Researcher: What surface does this nanobody cover?

Modeller: A largely helical face of an MmcQ/YjbR family DNA-binding protein from Bacillota, where leucines, a methionine and prolines lie among acidic side chains. All the structures and binding effects here are computed, and none is measured.

Researcher: The target sequence is: MLRHRHNRKWFAVVMEVPRCKLHLEGEGTVDVLNLKCEPLMIGPLRHEPGVLPAYHMNKEHWITILLDSPFPPETIRSLLDLSFDLTR

The starting nanobody is: EVQLVESGGGLVQPGGSLRLSCAASGRTDDIEFMAWFRQAPGQEREFVAGILLPSGFPLYADSVRGRFTNSRDNSKNTLYLQMNSLRAEDTAVYYCAAKPGYDRRTRRPTGKNAYWGQGTLVTVSS

Predicted structure:
């Protein structure tokens, strides 16, 4: 879980989540990353493999990324930077 | 202090193609997202396509997915929108937008929402 020091706002939350809670097939858990996003980006991002509606976060301002997915790591870094800057 | 200038709009028949350009100038190094929006008369502005920076990852609205392709030139100062298989419902004023992020030079948040261009009109009509 990542939080800004100066205002203590969260910008990234890593969780281990049961697959059933995410409506995924199979047993066990998966690792996810929750990121804050501009609302206009959420719809388009949710079309991408490995991106889900926010889990345990406001769905209008957050997305959930499956870390074991084809979603590109360099894109995750870009989204992390955006979340970090958005919450400053 | 980013200026955005759109060009390439015009009149085209259904099924045709157009290529829009958005030239960005000013302090472009801190831009984290660039996008195209459109607004038809009497409608709200809607997202069309975007690109995350610096990764270059493209995003598309459902209505244009598979028909429109965004890209950047090598200088990273110009965003393009290639619009193929155009339909009457694509008629709108198209706006370029740029979302600044953290200003690495000053180490302070920019605080600004988005920079917008003036728009370029696309008309799809027989």

Numbering runs sequentially along each chain, without an antibody scheme. Each candidate is compared with the parent sequence, the best design so far. What does L52→Y + R104→Q do?

Modeller: It ranks far worse. In the parent, L52 in CDR2 rests against target L79, and R104 in CDR3 grazes target D81. The candidate cannot be placed reliably, so its contacts are unknown. Tyrosine may be too bulky here, but either replacement could be responsible.

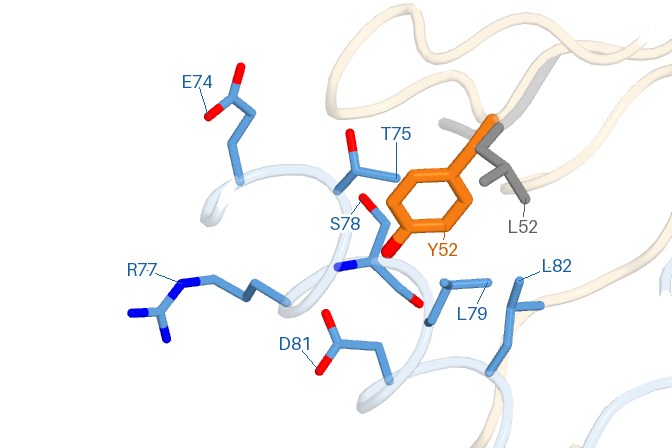
L52→Y laid onto the parent's pose near target S78, L79 and L82, with the old side chain gray, the new one orange and target residues blue. Only one of the repeated predictions is pictured each time, with dashes for its possible hydrogen bonds; the text goes by what most predictions agree on, which may be fewer bonds.

Researcher: And E32→K + K99→R, in CDR1 and CDR3?

Modeller: Predicted affinity increases, and this becomes the parent sequence. K32 still touches target L82 but no longer puts a negative charge near target D85. R99 preserves the salt bridge to target E38 and adds packing against E38, L82 and L86. Less repulsion and fuller packing may both help, though their shares are unknown.

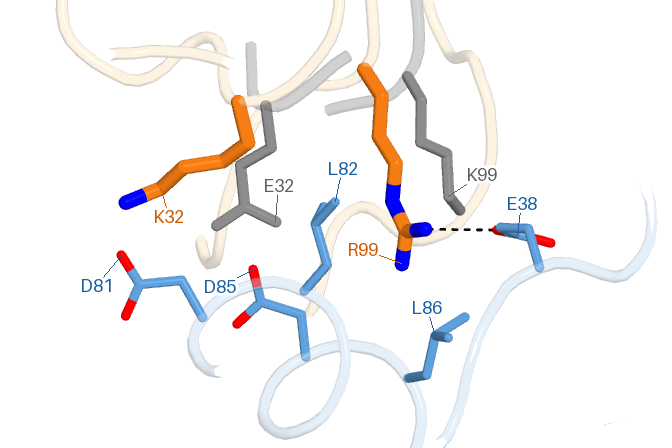
E32→K + K99→R with target E38, D81, L82, D85 and L86.

Researcher: What about F33→I + K112→H?

Modeller: The predicted effect is negative. F33 in CDR1 covers target L40 and M41, whereas isoleucine meets M41 and L82. Position 112 in CDR3 loses its faint contact with target E38, and binder L53 loses a backbone hydrogen bond to target S78. Uncovering L40 is one plausible cost.

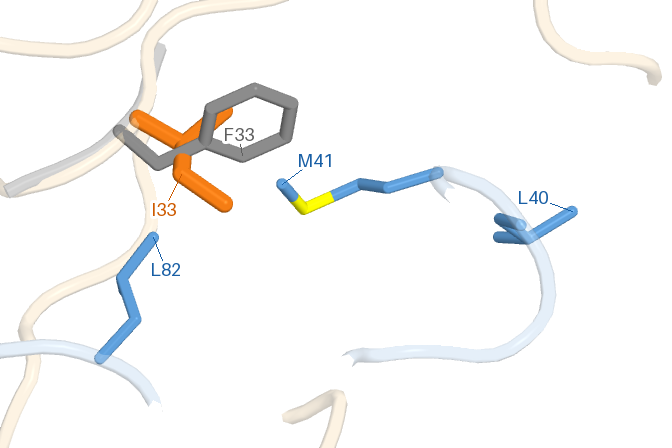
F33→I with target L40, M41 and L82.

Researcher: How does F33→L + L53→Y fare?

Modeller: It ranks worse. L33 gives up target L40 and only brushes M41, while Y53 in CDR2 keeps the backbone bond to target S78. That points to lost packing at 33, without isolating it. Binder D62 gains contact with target H47, apparently too little to compensate.

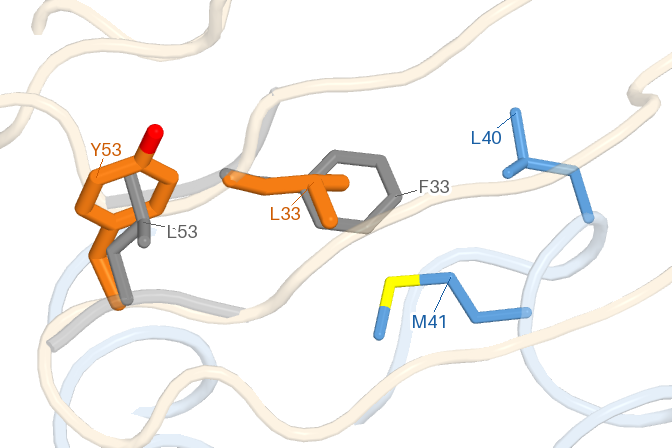
F33→L + L53→Y with target L40 and M41.

Researcher: And P54→S + G101→R, in CDR2 and CDR3?

Modeller: Predicted affinity decreases sharply. Serine hydrogen-bonds to target S78, which proline only grazes, but binder L53 loses its own bond there. Position 101 stays in marginal contact with target D85, and the framework gains contacts with target H47 and E48. These changes don't explain so large a drop. Proline's rigidity may support the loop.

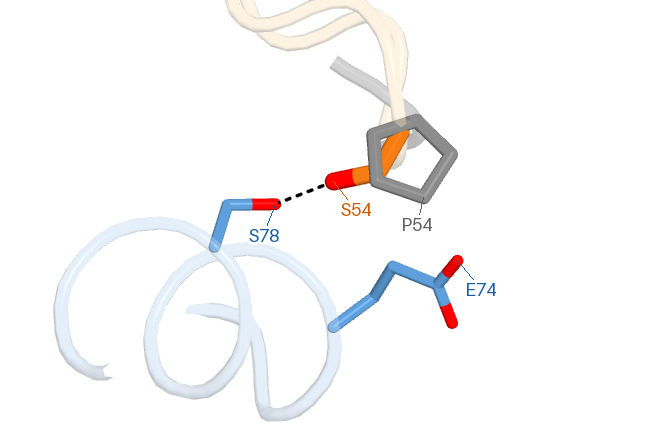
P54→S with target E74 and S78.

Researcher: What happens with L53→N + L59→E, both in CDR2?

Modeller: The candidate ranks far worse and has no dependable binding position. In the parent, L53 makes its backbone bond to target S78, and L59 lies against target M41, P44 and L45. A charged glutamate probably suits that nonpolar patch poorly, although the asparagine may also contribute.

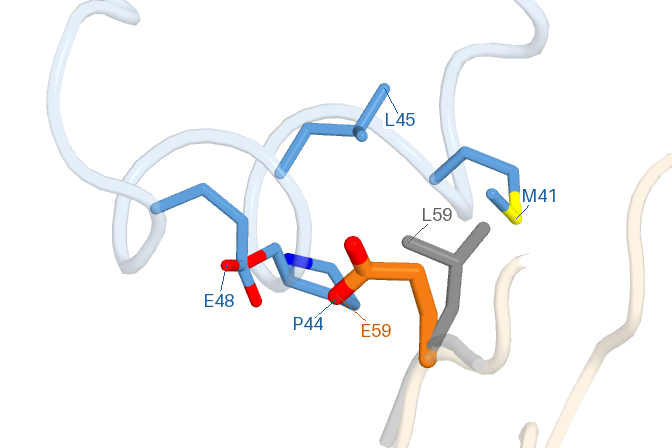
L59→E with target M41, P44, L45 and E48.

Researcher: And S55→T alone?

Modeller: The predicted effect is strongly negative. This CDR2 serine touches target E74 and hydrogen-bonds to S78. Threonine keeps the first contact but loses the bond, and binder F33 comes off target L40. The extra methyl group may keep the hydroxyl from lining up, so even a conservative replacement can be costly.

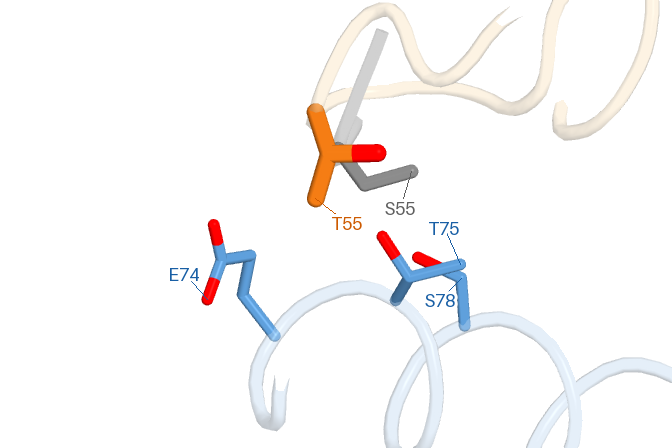
S55→T with target E74, T75 and S78.

Researcher: What does L53→A do?

Modeller: It ranks worse. The backbone bond to target S78 fades to a light touch, although binder Y102 gains a backbone bond to target D85. Alanine has the same backbone atoms as leucine, so the side chain may act indirectly, through the loop's shape.

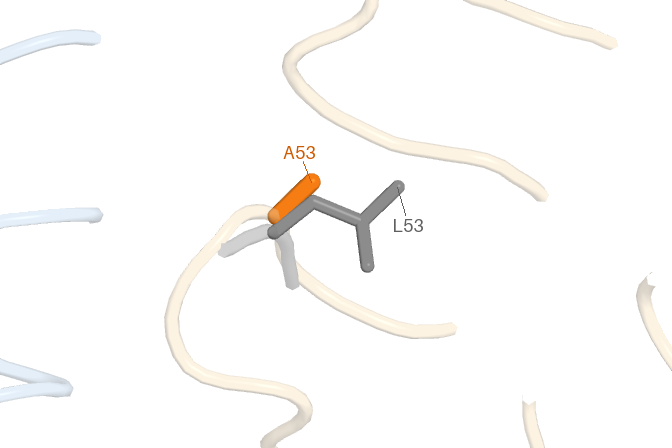
L53→A, with no target residue close enough to draw.

Researcher: How about F33→Y + Y102→F?

Modeller: Predicted affinity decreases. Y33 hydrogen-bonds to target E38 and contacts M41 and L82, but leaves L40. In CDR3, position 102 goes from skimming target D85 to forming a backbone bond with it, and binder K32 reaches target D81. Losing L40 may outweigh these gains, though removing the hydroxyl at 102 could also matter.

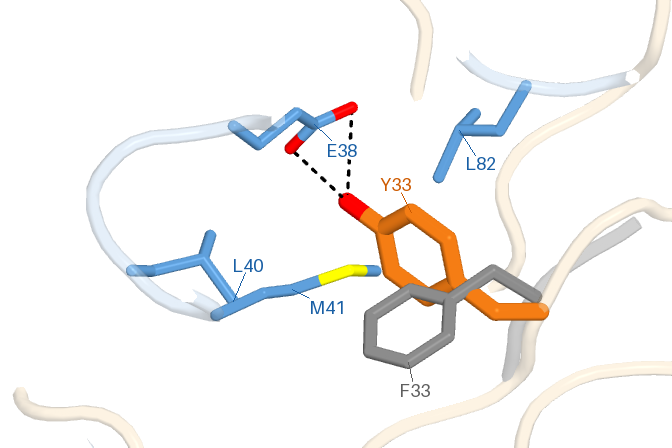
F33→Y with target E38, L40, M41 and L82.

Researcher: And L52→R + S55→R?

Modeller: This ranks worse, and the nanobody sits differently. Position 52 leaves target M41 and L79 for salt bridges with E38 and D85 and packing against L82 and L86. Position 55 loses target E74 and S78 and lands near the like charge of target R88. New salt bridges do not necessarily repay the loss of an existing fit.

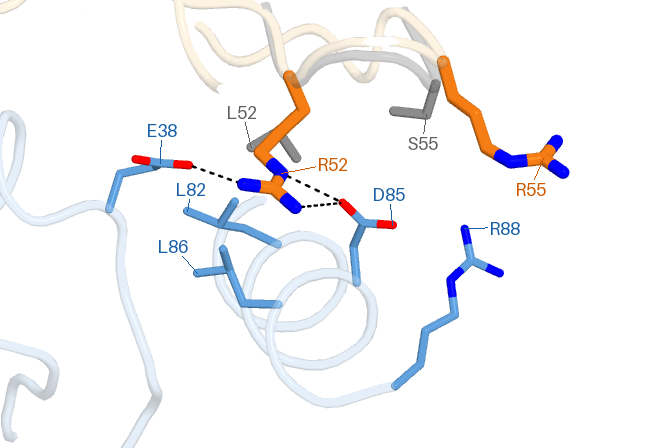
L52→R + S55→R, with the old binder laid onto the new pose, near target E38, D85 and R88.

Researcher: What about P109→G in CDR3?

Modeller: The predicted effect is neutral, so the parent sequence stays. Proline only skims target D85 and R88, and glycine makes no lasting contact. There seems to be little to lose here.

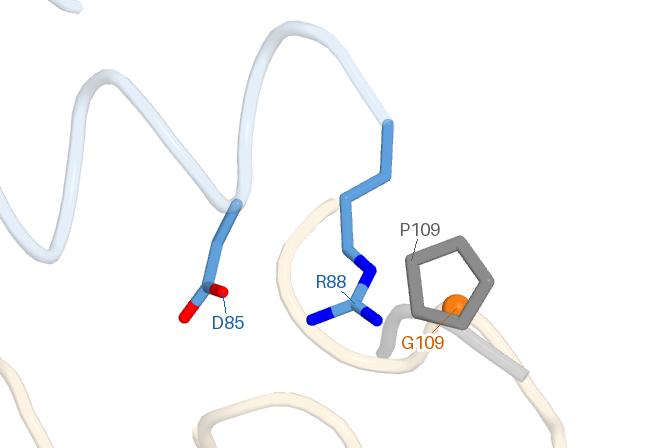
P109→G with target D85 and R88.

Researcher: And L53→G + R99→K?

Modeller: Predicted affinity decreases greatly. Glycine loses the backbone bond to target S78. Lysine retains the salt bridge to target E38 but loses arginine's contacts with L82 and L86. A looser CDR2 and thinner packing could both contribute, despite framework gains at target H47 and E48.

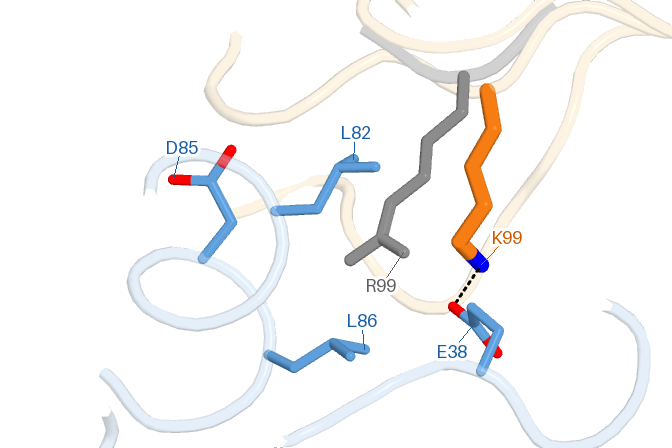
R99→K with target E38, L82, D85 and L86.

Researcher: How does F33→W + R99→K compare?

Modeller: It ranks about level and is not carried forward. K99 keeps only the salt bridge to target E38. Tryptophan holds target L40 and M41 while adding L82 and a hydrogen bond to E38. The larger ring may make up for the packing that lysine gives up.

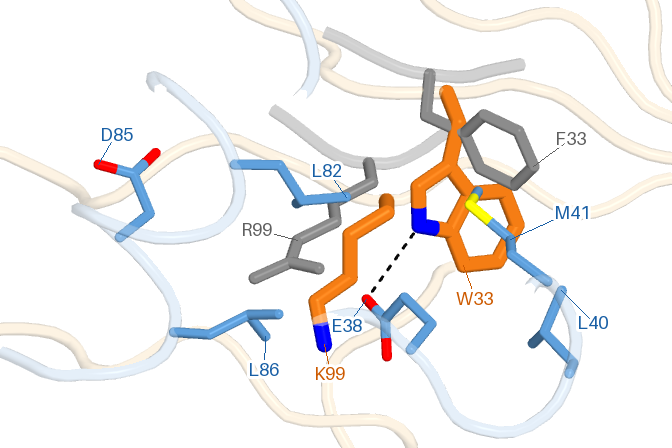
F33→W + R99→K with target E38, L40, M41, L82 and L86.

Researcher: What does F57→H + N113→L do?

Modeller: Predicted affinity is essentially unchanged. F57 in CDR2 lies against target E48, F71, P72 and T75. Histidine loses F71 but hydrogen-bonds to E48 and T75, perhaps an even exchange. In CDR3, L113 gains a slight touch on target L40. Elsewhere, binder K32 gains target D81, binder F37 loses target L40, and binder L53 loses its backbone bond. The parent sequence stays.

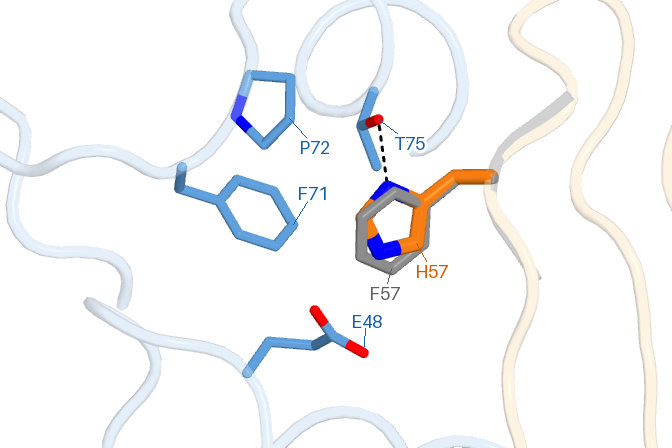
F57→H with target E48, F71, P72 and T75.

Researcher: And A114→Y in CDR3?

Modeller: The predicted effect is positive, and the replacement joins K32 and R99 in the parent sequence. Alanine has no stable contact, whereas tyrosine lies against target E38 and hydrogen-bonds to it. Binder R99 loses its packing on that glutamate, but tyrosine's reach and donor hydroxyl appear to more than compensate.

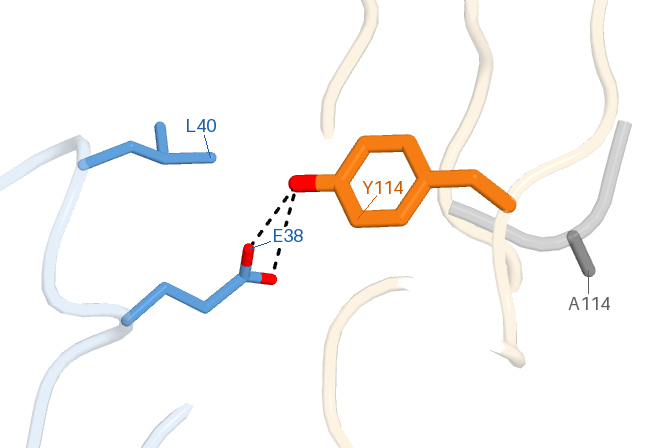
A114→Y with target E38 and L40.

Researcher: What about F33→K?

Modeller: It ranks far worse. Lysine forms a salt bridge with target E38 and still meets M41, but loses L40, while binder L52 loses target M41. Every candidate whose replacement at 33 gives up L40 ranks worse, which suggests that covering this leucine matters more than pairing with the nearby acid.

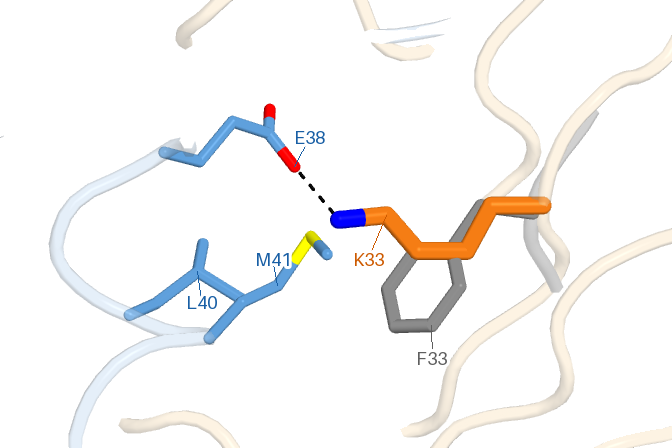
F33→K with target E38, L40 and M41.

Researcher: And L53→H?

Modeller: The ranking hardly moves, so leucine stays. In this parent, L53 only grazes target S78, and histidine restores the backbone bond. That bond alone therefore seems a poor guide to the outcome.

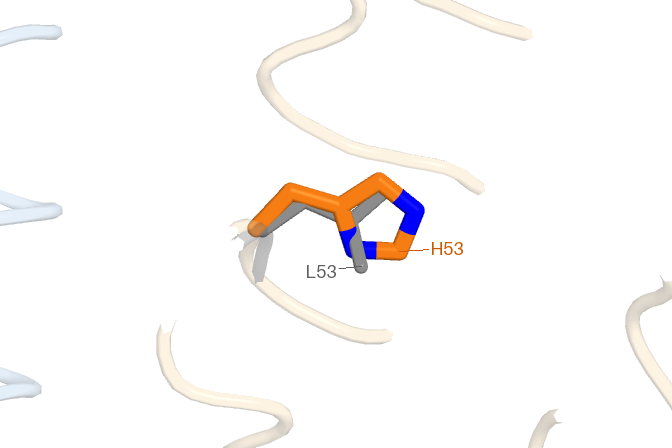
L53→H, with no target residue near enough to show.

Researcher: How does L53→F + F57→Q fare?

Modeller: The predicted effect is neutral, and neither replacement is kept. F53 also restores the backbone bond to target S78. Q57 gives up the ring's contacts with target F71 and P72 but hydrogen-bonds to E48 and T75, and binder S55 gains contact with target T75. Polar bonds again seem able to stand in for aromatic packing at 57.

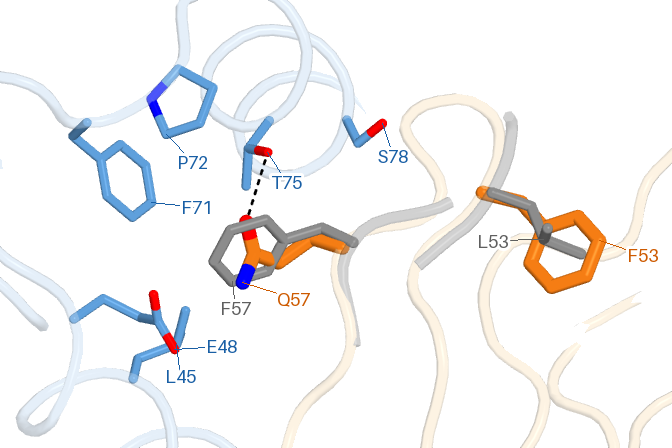
L53→F + F57→Q with target E48, F71, P72, T75 and S78.

Researcher: Which design is best overall?

Modeller: The one carrying E32→K + K99→R + A114→Y. It ranks far better than the start, with moderate confidence in its predicted interface. Its sequence is: EVQLVESGGGLVQPGGSLRLSCAASGRTDDIKFMAWFRQAPGQEREFVAGILLPSGFPLYADSVRGRFTNSRDNSKNTLYLQMNSLRAEDTAVYYCAARPGYDRRTRRPTGKNYYWGQGTLVTVSS

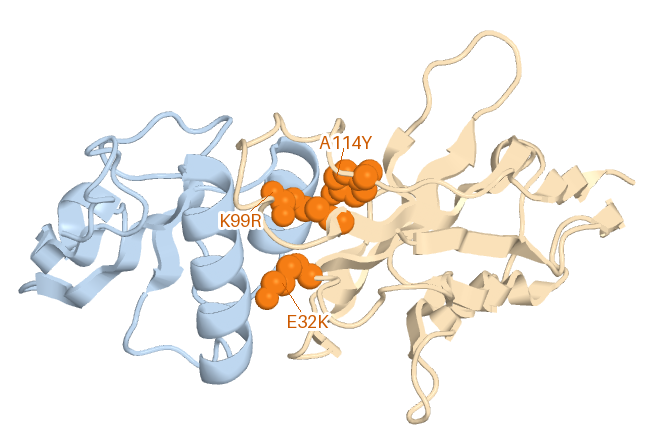
The whole final complex, with the target pale blue, the binder pale orange and the side chains changed by E32→K + K99→R + A114→Y as orange spheres.

Researcher: So what does this target want from a binder?

Modeller: The predictions favor nonpolar cover for its hydrophobic patch. Binder F33 and framework F37 and F47 meet target L40, while binder L52 and L59 together cover target M41, P44, L45 and L79.

At the acidic residues, they favor positive charges and hydrogen-bond donors. In the best design, binder K32 pairs with target D81, and binder R99 and Y114 engage target E38. In CDR2, they favor a small serine at 55, bonded to target S78, and probably proline at 54. Position 53 appears to tolerate large side chains, and 57 either a ring or a polar group that reaches target E48 and T75, though the evidence at 57 comes from paired replacements.

The predictions argue against trading away target L40 for a polar contact, shrinking binder 53 or enlarging 55. Less certainly, they disfavor an acid at binder 32, charge at 59, and charge or extra bulk at 52.